User: The target is a SnoaL-like domain-containing protein from Rachicladosporium, and the starting design is an 81-residue minibinder.

Target: MPSVLENQKSLVTTMLKHEETWDLEAIFALRSPDFTHNLLPSDIGGPSRNQDESRKLYETLKPHWKSYKVTKKSEIHDVDEHKAALHTFSSAETDVGHFEMETMWFLTFNEDGTKIQVLTELVDSRSVAELFEKIKAQGEQPKA

Starting binder: DRDRDRDRDREYRKKMREMLKEAEKEAREALKKGPKDKELRKEVKELLKELREALKRGAHYFYFLILYLILMNKVKKLRNQ

Backbone model:
């Protein structure tokens, strides 16, 4: 039987593949029923999101991607605490221009490492804010 | 300087009020289409309430912008039914 550490590492690998494909059903299948999603800095991200609220954010962003890539830079596990920390770099071509983001992830897993209970992302707030402003501006174009 | 920061904050608050007015208008028009997707209609109403409450609480502009984008995406889906 795989160890808890092996489960956690496998789950991280699978999660990052799904973050690249933006297959929302696959992304959400990895999450526990009590899953929470935190976006930092908290002034920008606001309060914690449950599964349904997190899905709404993904659904809003997904149509803008033409391509999306995620590169893992480092990964650290604390099995006794059921946690991992990741450092990643993401890049995307979007319908409003090129987008890049460096991210730190903090994950909490269930006891056997098979589901993600908490996902916390510290994002490049300037890059994210600029992207969101471009998406807003696109929606404000006059209708023909 | 502090005067430029205060002017920027007032501009953000003005933008947020204008965004809320636009969201209320677009949501009201989309909701007039009758009761086709009941879940989507419920989501639009709930998101609009969240947007109003965020403005009332003095939420950060970029958090408000996230809520706005989510809401307007749902409004577009409702219109296209």
């Amino acid at each position: 039987m795989p160890s808890v550490l092996e489960n956690q590492k496998s789950l991280v690998t699978t999660m990052l593949k799904h973050e690249e494909t933006w297959d929302l059903e696959a992304i959400f299948a990895l999450r526990s029923p009590d899953f929470t999603h935190n976006l930092l800095p908290s002034d920008i991200g606001g309060p914690s999101r449950n599964q349904d609220e997190s899905r709404k954010l993904y659904e809003t962003l997904k149509p803008h991607w033409k391509s999306y890539k995620v590169t893992k830079k480092s990964e650290i596990h604390d099995v006794d605490e059921h946690k991992a920390a990741l450092h990643t770099f993401s890049s995307a071509e979007t319908d409003v221009g090129h987008f890049e983001m460096e991210t730190m992830w903090f994950l909490t897993f269930n006891e056997d490492g098979t589901k993600i209970q908490v996902l916390t992302e510290l994002v490049d707030s300037r890059s994210v804010a600029e992207l969101f402003e471009k998406i807003k501006a696109q929606g404000e174009q006059p209708k023909a | 300087d502090r005067d430029r920061d205060r002017d920027r904050d007032r501009e953000y608050r003005k933008k947020m009020r204008e965004m809320l007015k636009e969201a209320e208008k677009e949501a009201r028009e989309a909701l007039k289409k009758g009761p086709k997707d009941k879940e989507l209609r419920k989501e639009v109403k709930e998101l609009l309430k969240e947007l109003r409450e965020a403005l009332k609480r003095g939420a950060h502009y970029f958090y408000f912008l996230i809520l706005y984008l989510i809401l307007m995406n749902k409004v577009k889906k409702l219109r296209n039914q």

How does the binder sit?

Expert: Mainly on its third helix. Binder L65, I66 and L69 gather around target F132, Y61 hydrogen-bonds to target E133, and F62 lies against target I44 and A129. Binder Y63 covers target G45 through P47, while I70, N73 and K74 meet the target helix carrying K56 through T60. From the binder's first helix, K15 forms a salt bridge with target E133.

All structures and outcomes here are computed, so experiments might show otherwise.

User: Which direction does binding move with H60P?

Expert: Sharply downward, in the prediction. Binder H60, in the loop before the third helix, rests against target D43, whereas the proline variant cannot be placed reliably. Proline removes the imidazole ring and restricts the backbone, and either change could disturb the entry to the binding helix.

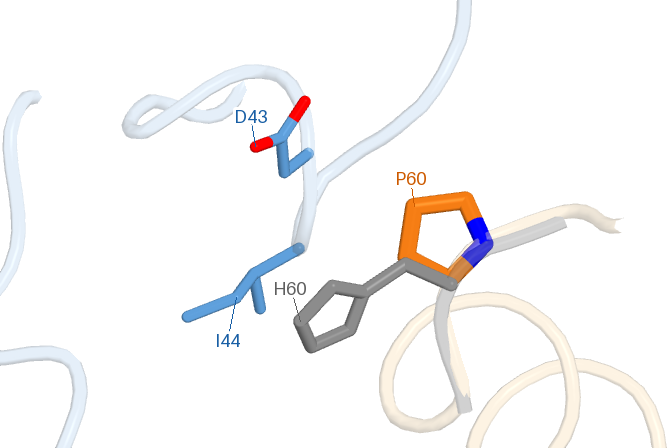
H60P laid onto the earlier pose near target D43 and I44, with the old side chain gray, the new one orange and target residues blue. In every panel, a dashed line is a polar contact in that particular model; the text counts only contacts that most of the models share.

User: Following Y12E, R41A and N73H, how does the binder compare with the current lead?

Expert: It is predicted to bind comparably, so the starting design stays. Binder positions 12 and 41 make no lasting target contact before or after. H73 keeps the packing N73 has on target T60 and adds packing on target E59, with a hydrogen bond to its backbone. Meanwhile the binder's K15 salt bridge disappears, and the new contacts bring no net gain.

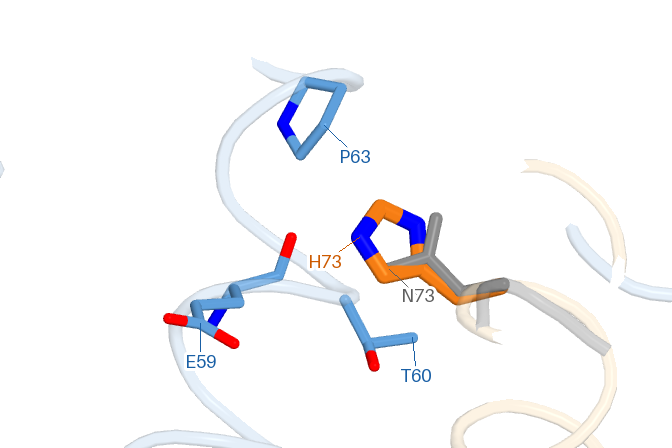
N73H with target E59, T60 and P63.

User: Tag the E50N, I70Y, K76H variant: better, worse or tie.

Expert: Worse, by a wide predicted margin, with no dependable binding arrangement. Of the original binder residues, only I70 steadily touches the target, at K56 and L57. A bulky tyrosine may not fit there, but its effect cannot be separated from those of the other two substitutions.

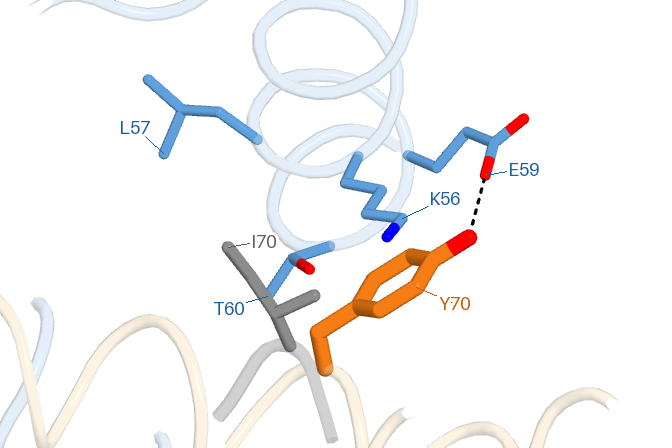
I70Y with target K56, L57, E59 and T60.

User: What happens to binding when the binder carries I66A?

Expert: It is expected to stay level. Isoleucine packs against target F132, while alanine only grazes target F132 and R49, and binder Y63 loses touch with target G45. Since trimming it costs so little, isoleucine probably contributes little here.

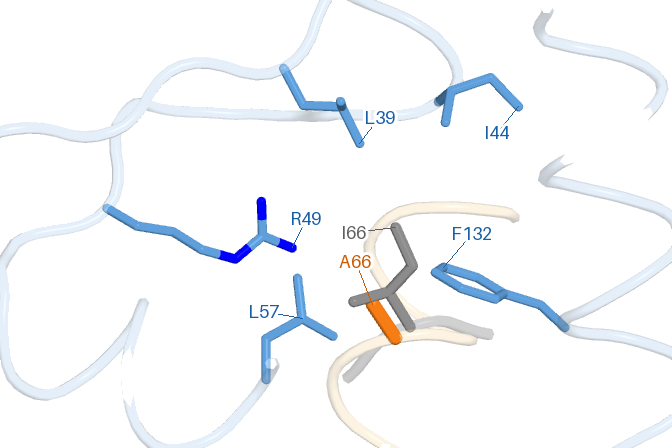
I66A among target R49, L57 and F132.

User: Does L65M make this a better or a worse binder?

Expert: Neither; predicted binding stays comparable. Methionine meets the same target residues as leucine, F132, E133 and K136, so a flexible hydrophobic side chain of similar size seems an adequate replacement. The binder's K15 salt bridge is lost again, suggesting it is dispensable.

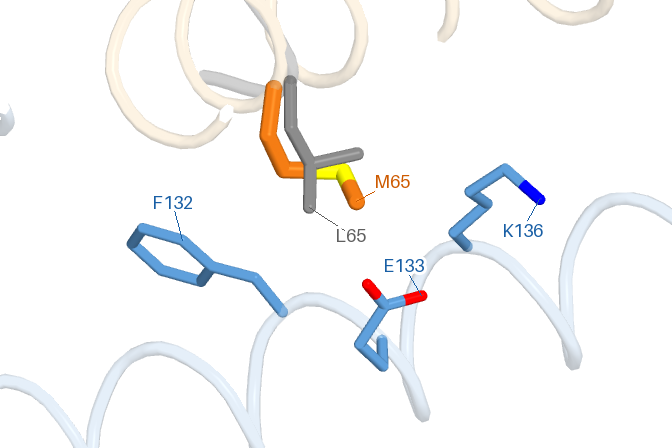
L65M against target F132, E133 and K136.

User: Thinking about E43W for the binder. Worth it?

Expert: Probably not; binding is predicted to fall steeply. E43, on the binder's second helix, only brushes target K56, yet with tryptophan the model finds no convincing complex. Added bulk or lost negative charge could matter, though so faint a contact hardly explains the drop.

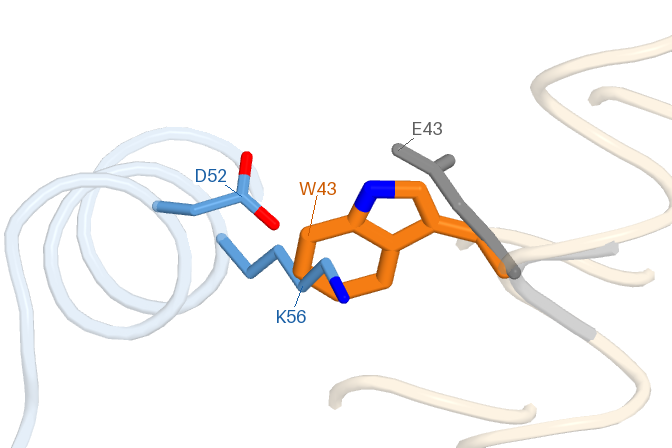
E43W laid onto the earlier pose, near target D52 and K56.

User: Which way does binding move with E43M?

Expert: Far downward again, as modelled. The light contact with target K56 gives way to an uncertain placement of the whole binder. Methionine is slimmer than tryptophan, so their shared loss of glutamate's charge, which complements lysine, seems a likelier cause than bulk alone.

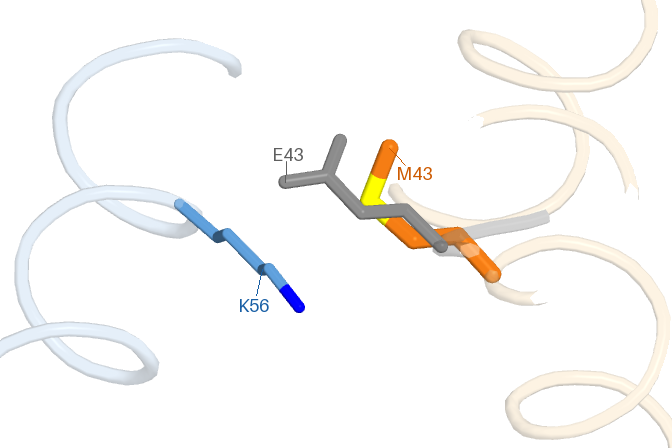
E43M with target K56.

User: Following L69A, how does the binder compare with the current lead?

Expert: It is predicted to bind much worse. Binder L69 nestles against target F132, I135 and K136, and the alanine variant has no trustworthy fit. A methyl group probably cannot cover this hydrophobic patch, to which even lysine can contribute its hydrocarbon stem.

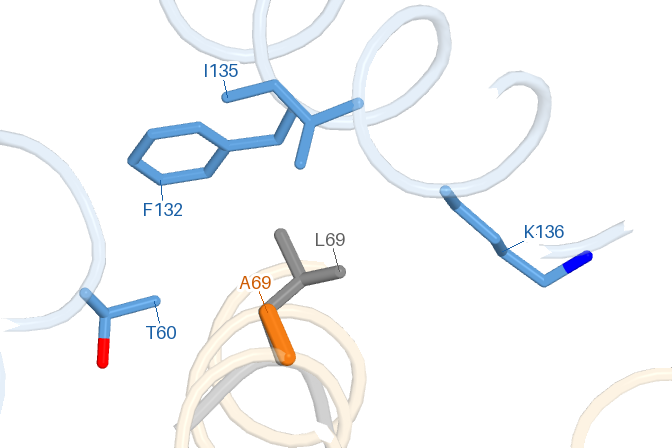
L69A laid onto the earlier pose, beside target F132, I135 and K136.

User: Better, worse or tie for I66L?

Expert: Better, by prediction, and it becomes the current lead. Leucine keeps the contact with target F132 and also reaches target L57, while binder I70 shifts from target L57 to T60. Binder Y63 gains a backbone-to-backbone hydrogen bond with target D43, and the binder's K15 salt bridge goes. Leucine branches farther from the backbone than isoleucine, which may let it span the two target helices in a way neither isoleucine nor alanine does.

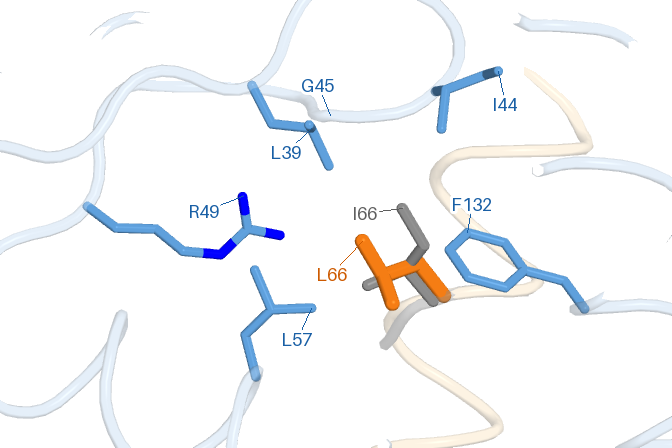
I66L among target L39, I44, L57 and F132.

User: What happens when the new lead carries L66V?

Expert: Predicted binding deteriorates, so L66 stays. Valine retains target F132 but loses target L57, and binder I70 moves back from target T60 to L57. This reversal supports the idea that leucine's reach is what helps.

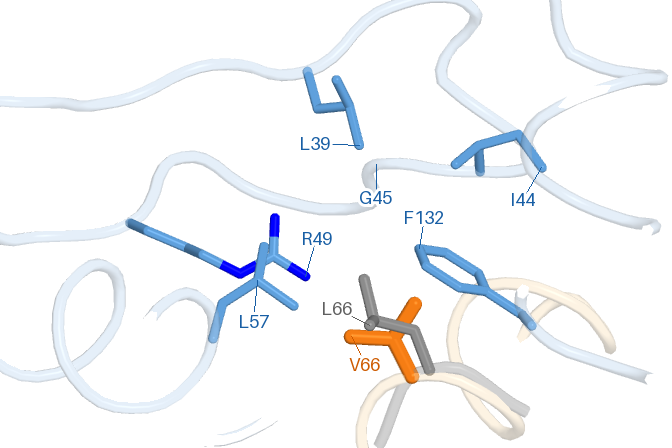
L66V among target L39, I44, L57 and F132.

User: Does L69M give a better or a worse binder?

Expert: A far worse one, according to the model. Methionine still touches target F132 and I135 but trades target K136 for T60. With alanine also faring badly, this position may need leucine's particular shape. The same swap is tolerated at binder position 65, so how conservative it is depends on the site.

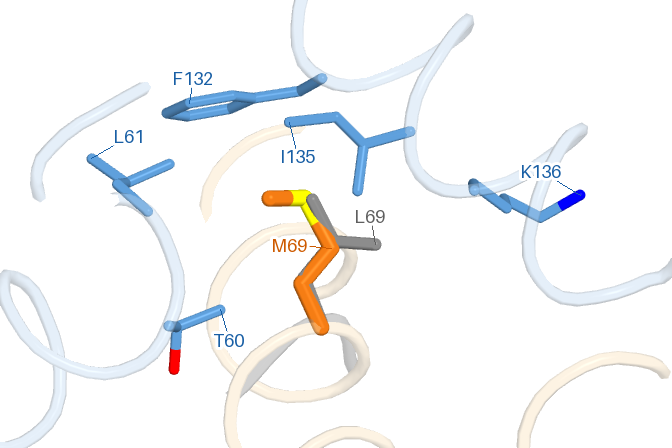
L69M with target T60, F132, I135 and K136.

User: Thinking about L69I, I70V and K77R together. Worth it?

Expert: Probably not; a large loss of binding is predicted. Binder I69 keeps target F132, I135 and K136 as neighbours, and V70 still meets target T60. However, the lead's salt bridge from K77 to target E59 dwindles to a glancing contact with arginine. That loss or poorer hydrophobic fit could be responsible, but this variant cannot distinguish them.

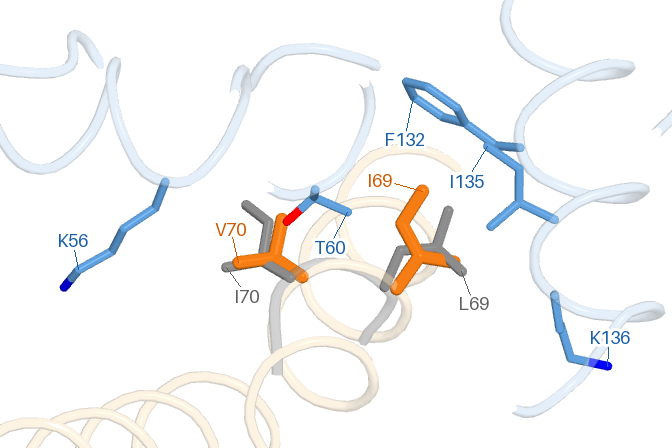
L69I and I70V with target T60, F132, I135 and K136.

User: Which direction does binding move with K15E, E22K and K74E?

Expert: Upward, in the prediction, and all three join L66 in the current lead. Binder position 15 has no stable target contact either way, and K22 just reaches target G139, where E22 had no steady partner. Binder E74 still lies against target K56, but the salt bridge of K74 with target E59 gives way to neighbouring negative charges, normally unfavorable.

Elsewhere, binder E43 gains a salt bridge with target K56, and binder N73 a hydrogen bond to the backbone of target E59. These may outweigh the repulsion, although no single substitution can take the credit.

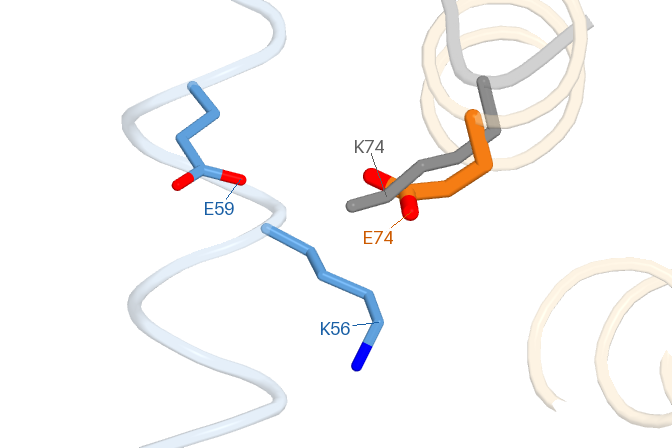
K74E with target K56 and E59.

User: Following M19F, F62H and L66I, how does the binder compare with that lead?

Expert: It is predicted to bind worse. Binder F19 touches target K136 as M19 does. H62 keeps target I44 and A129 and adds packing and a hydrogen bond with target E133, but binder Y61 loses both interactions with that same residue. I66 gives up target L57. Binder H60 and Y63 pick up target I44, yet H60 loses the lead's hydrogen bond to the backbone of target D43, and binder E50 approaches the like-charged target E53. Losing leucine plausibly contributes, given the earlier variants, though its share is unknown.

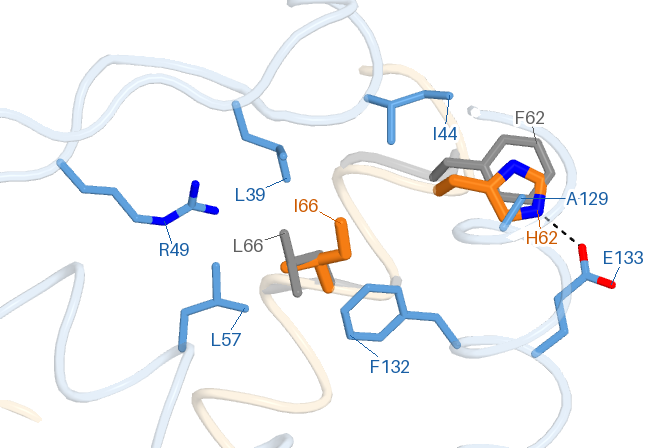
F62H and L66I with target I44, L57, A129, F132 and E133.

User: Tag the Y63D variant: better, worse or tie.

Expert: Worse, as computed. Tyrosine lies across target G45, G46 and P47, while its backbone bonds to that of target D43. Aspartate keeps only target G46, accepting a backbone hydrogen bond there. This glycine and proline surface probably suits a broad ring better than a small charged group.

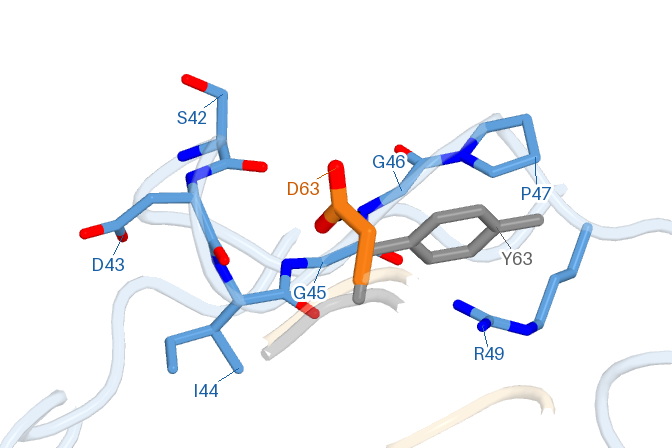
Y63D beside target D43, G45, G46 and P47.

User: What happens to binding with F62R?

Expert: It is expected to stay level, and the lead keeps F62. Arginine rests against target I44 and A129 just as phenylalanine does, although binder H60 loses its hydrogen bond to the backbone of target D43. Arginine's hydrocarbon stem may stand in for the ring.

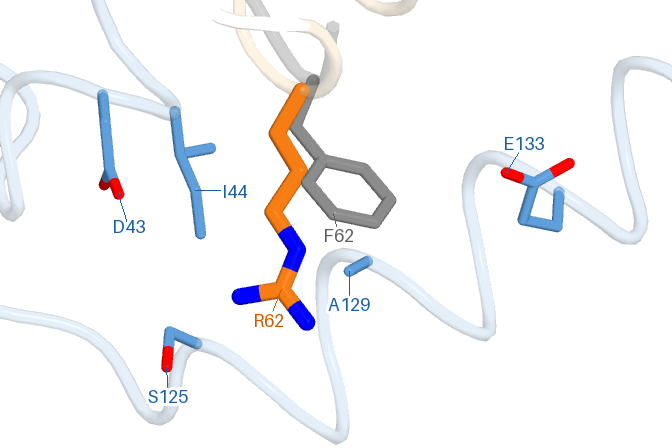
F62R with target D43, I44, A129 and E133.

User: Which design comes out best overall?

Expert: The one carrying K15E, E22K, I66L and K74E. It is predicted to bind better than the start, with a confidently modelled interface.

Final binder: DRDRDRDRDREYRKEMREMLKKAEKEAREALKKGPKDKELRKEVKELLKELREALKRGAHYFYFLLLYLILMNEVKKLRNQ

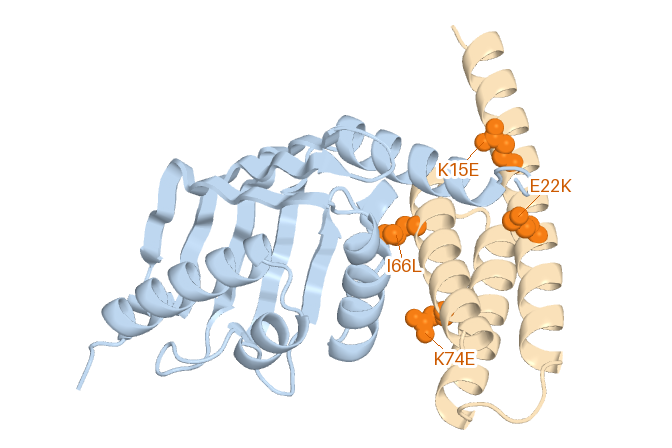
The whole final complex, with the target pale blue, the binder pale orange and side chains that differ from the start as orange spheres.

User: What does this target want from a binder?

Expert: The predictions favor a helix with a closely fitted hydrophobic face against target F132. Leucine is preferred at binder position 66, where it also reaches target L57, and at 69, where it also meets target I135 and K136. Binder positions 65 and 62 are more forgiving, accepting methionine and arginine respectively.

Around that core, they favor binder H60 by target D43, the ring of binder Y63 over the target's G45 to P47 loop, and a negative charge at binder 43 near target K56. The best design also pairs binder Y61 with target E133, I70 with target K56 and T60, and K77 with target E59, though none of these is tested alone.

They argue against proline at binder 60, hydrophobic replacements at 43, aspartate at 63, valine at 66, and alanine or methionine at 69. Charge changes are best judged across the whole interface, since predicted binding can improve even when a salt bridge is lost.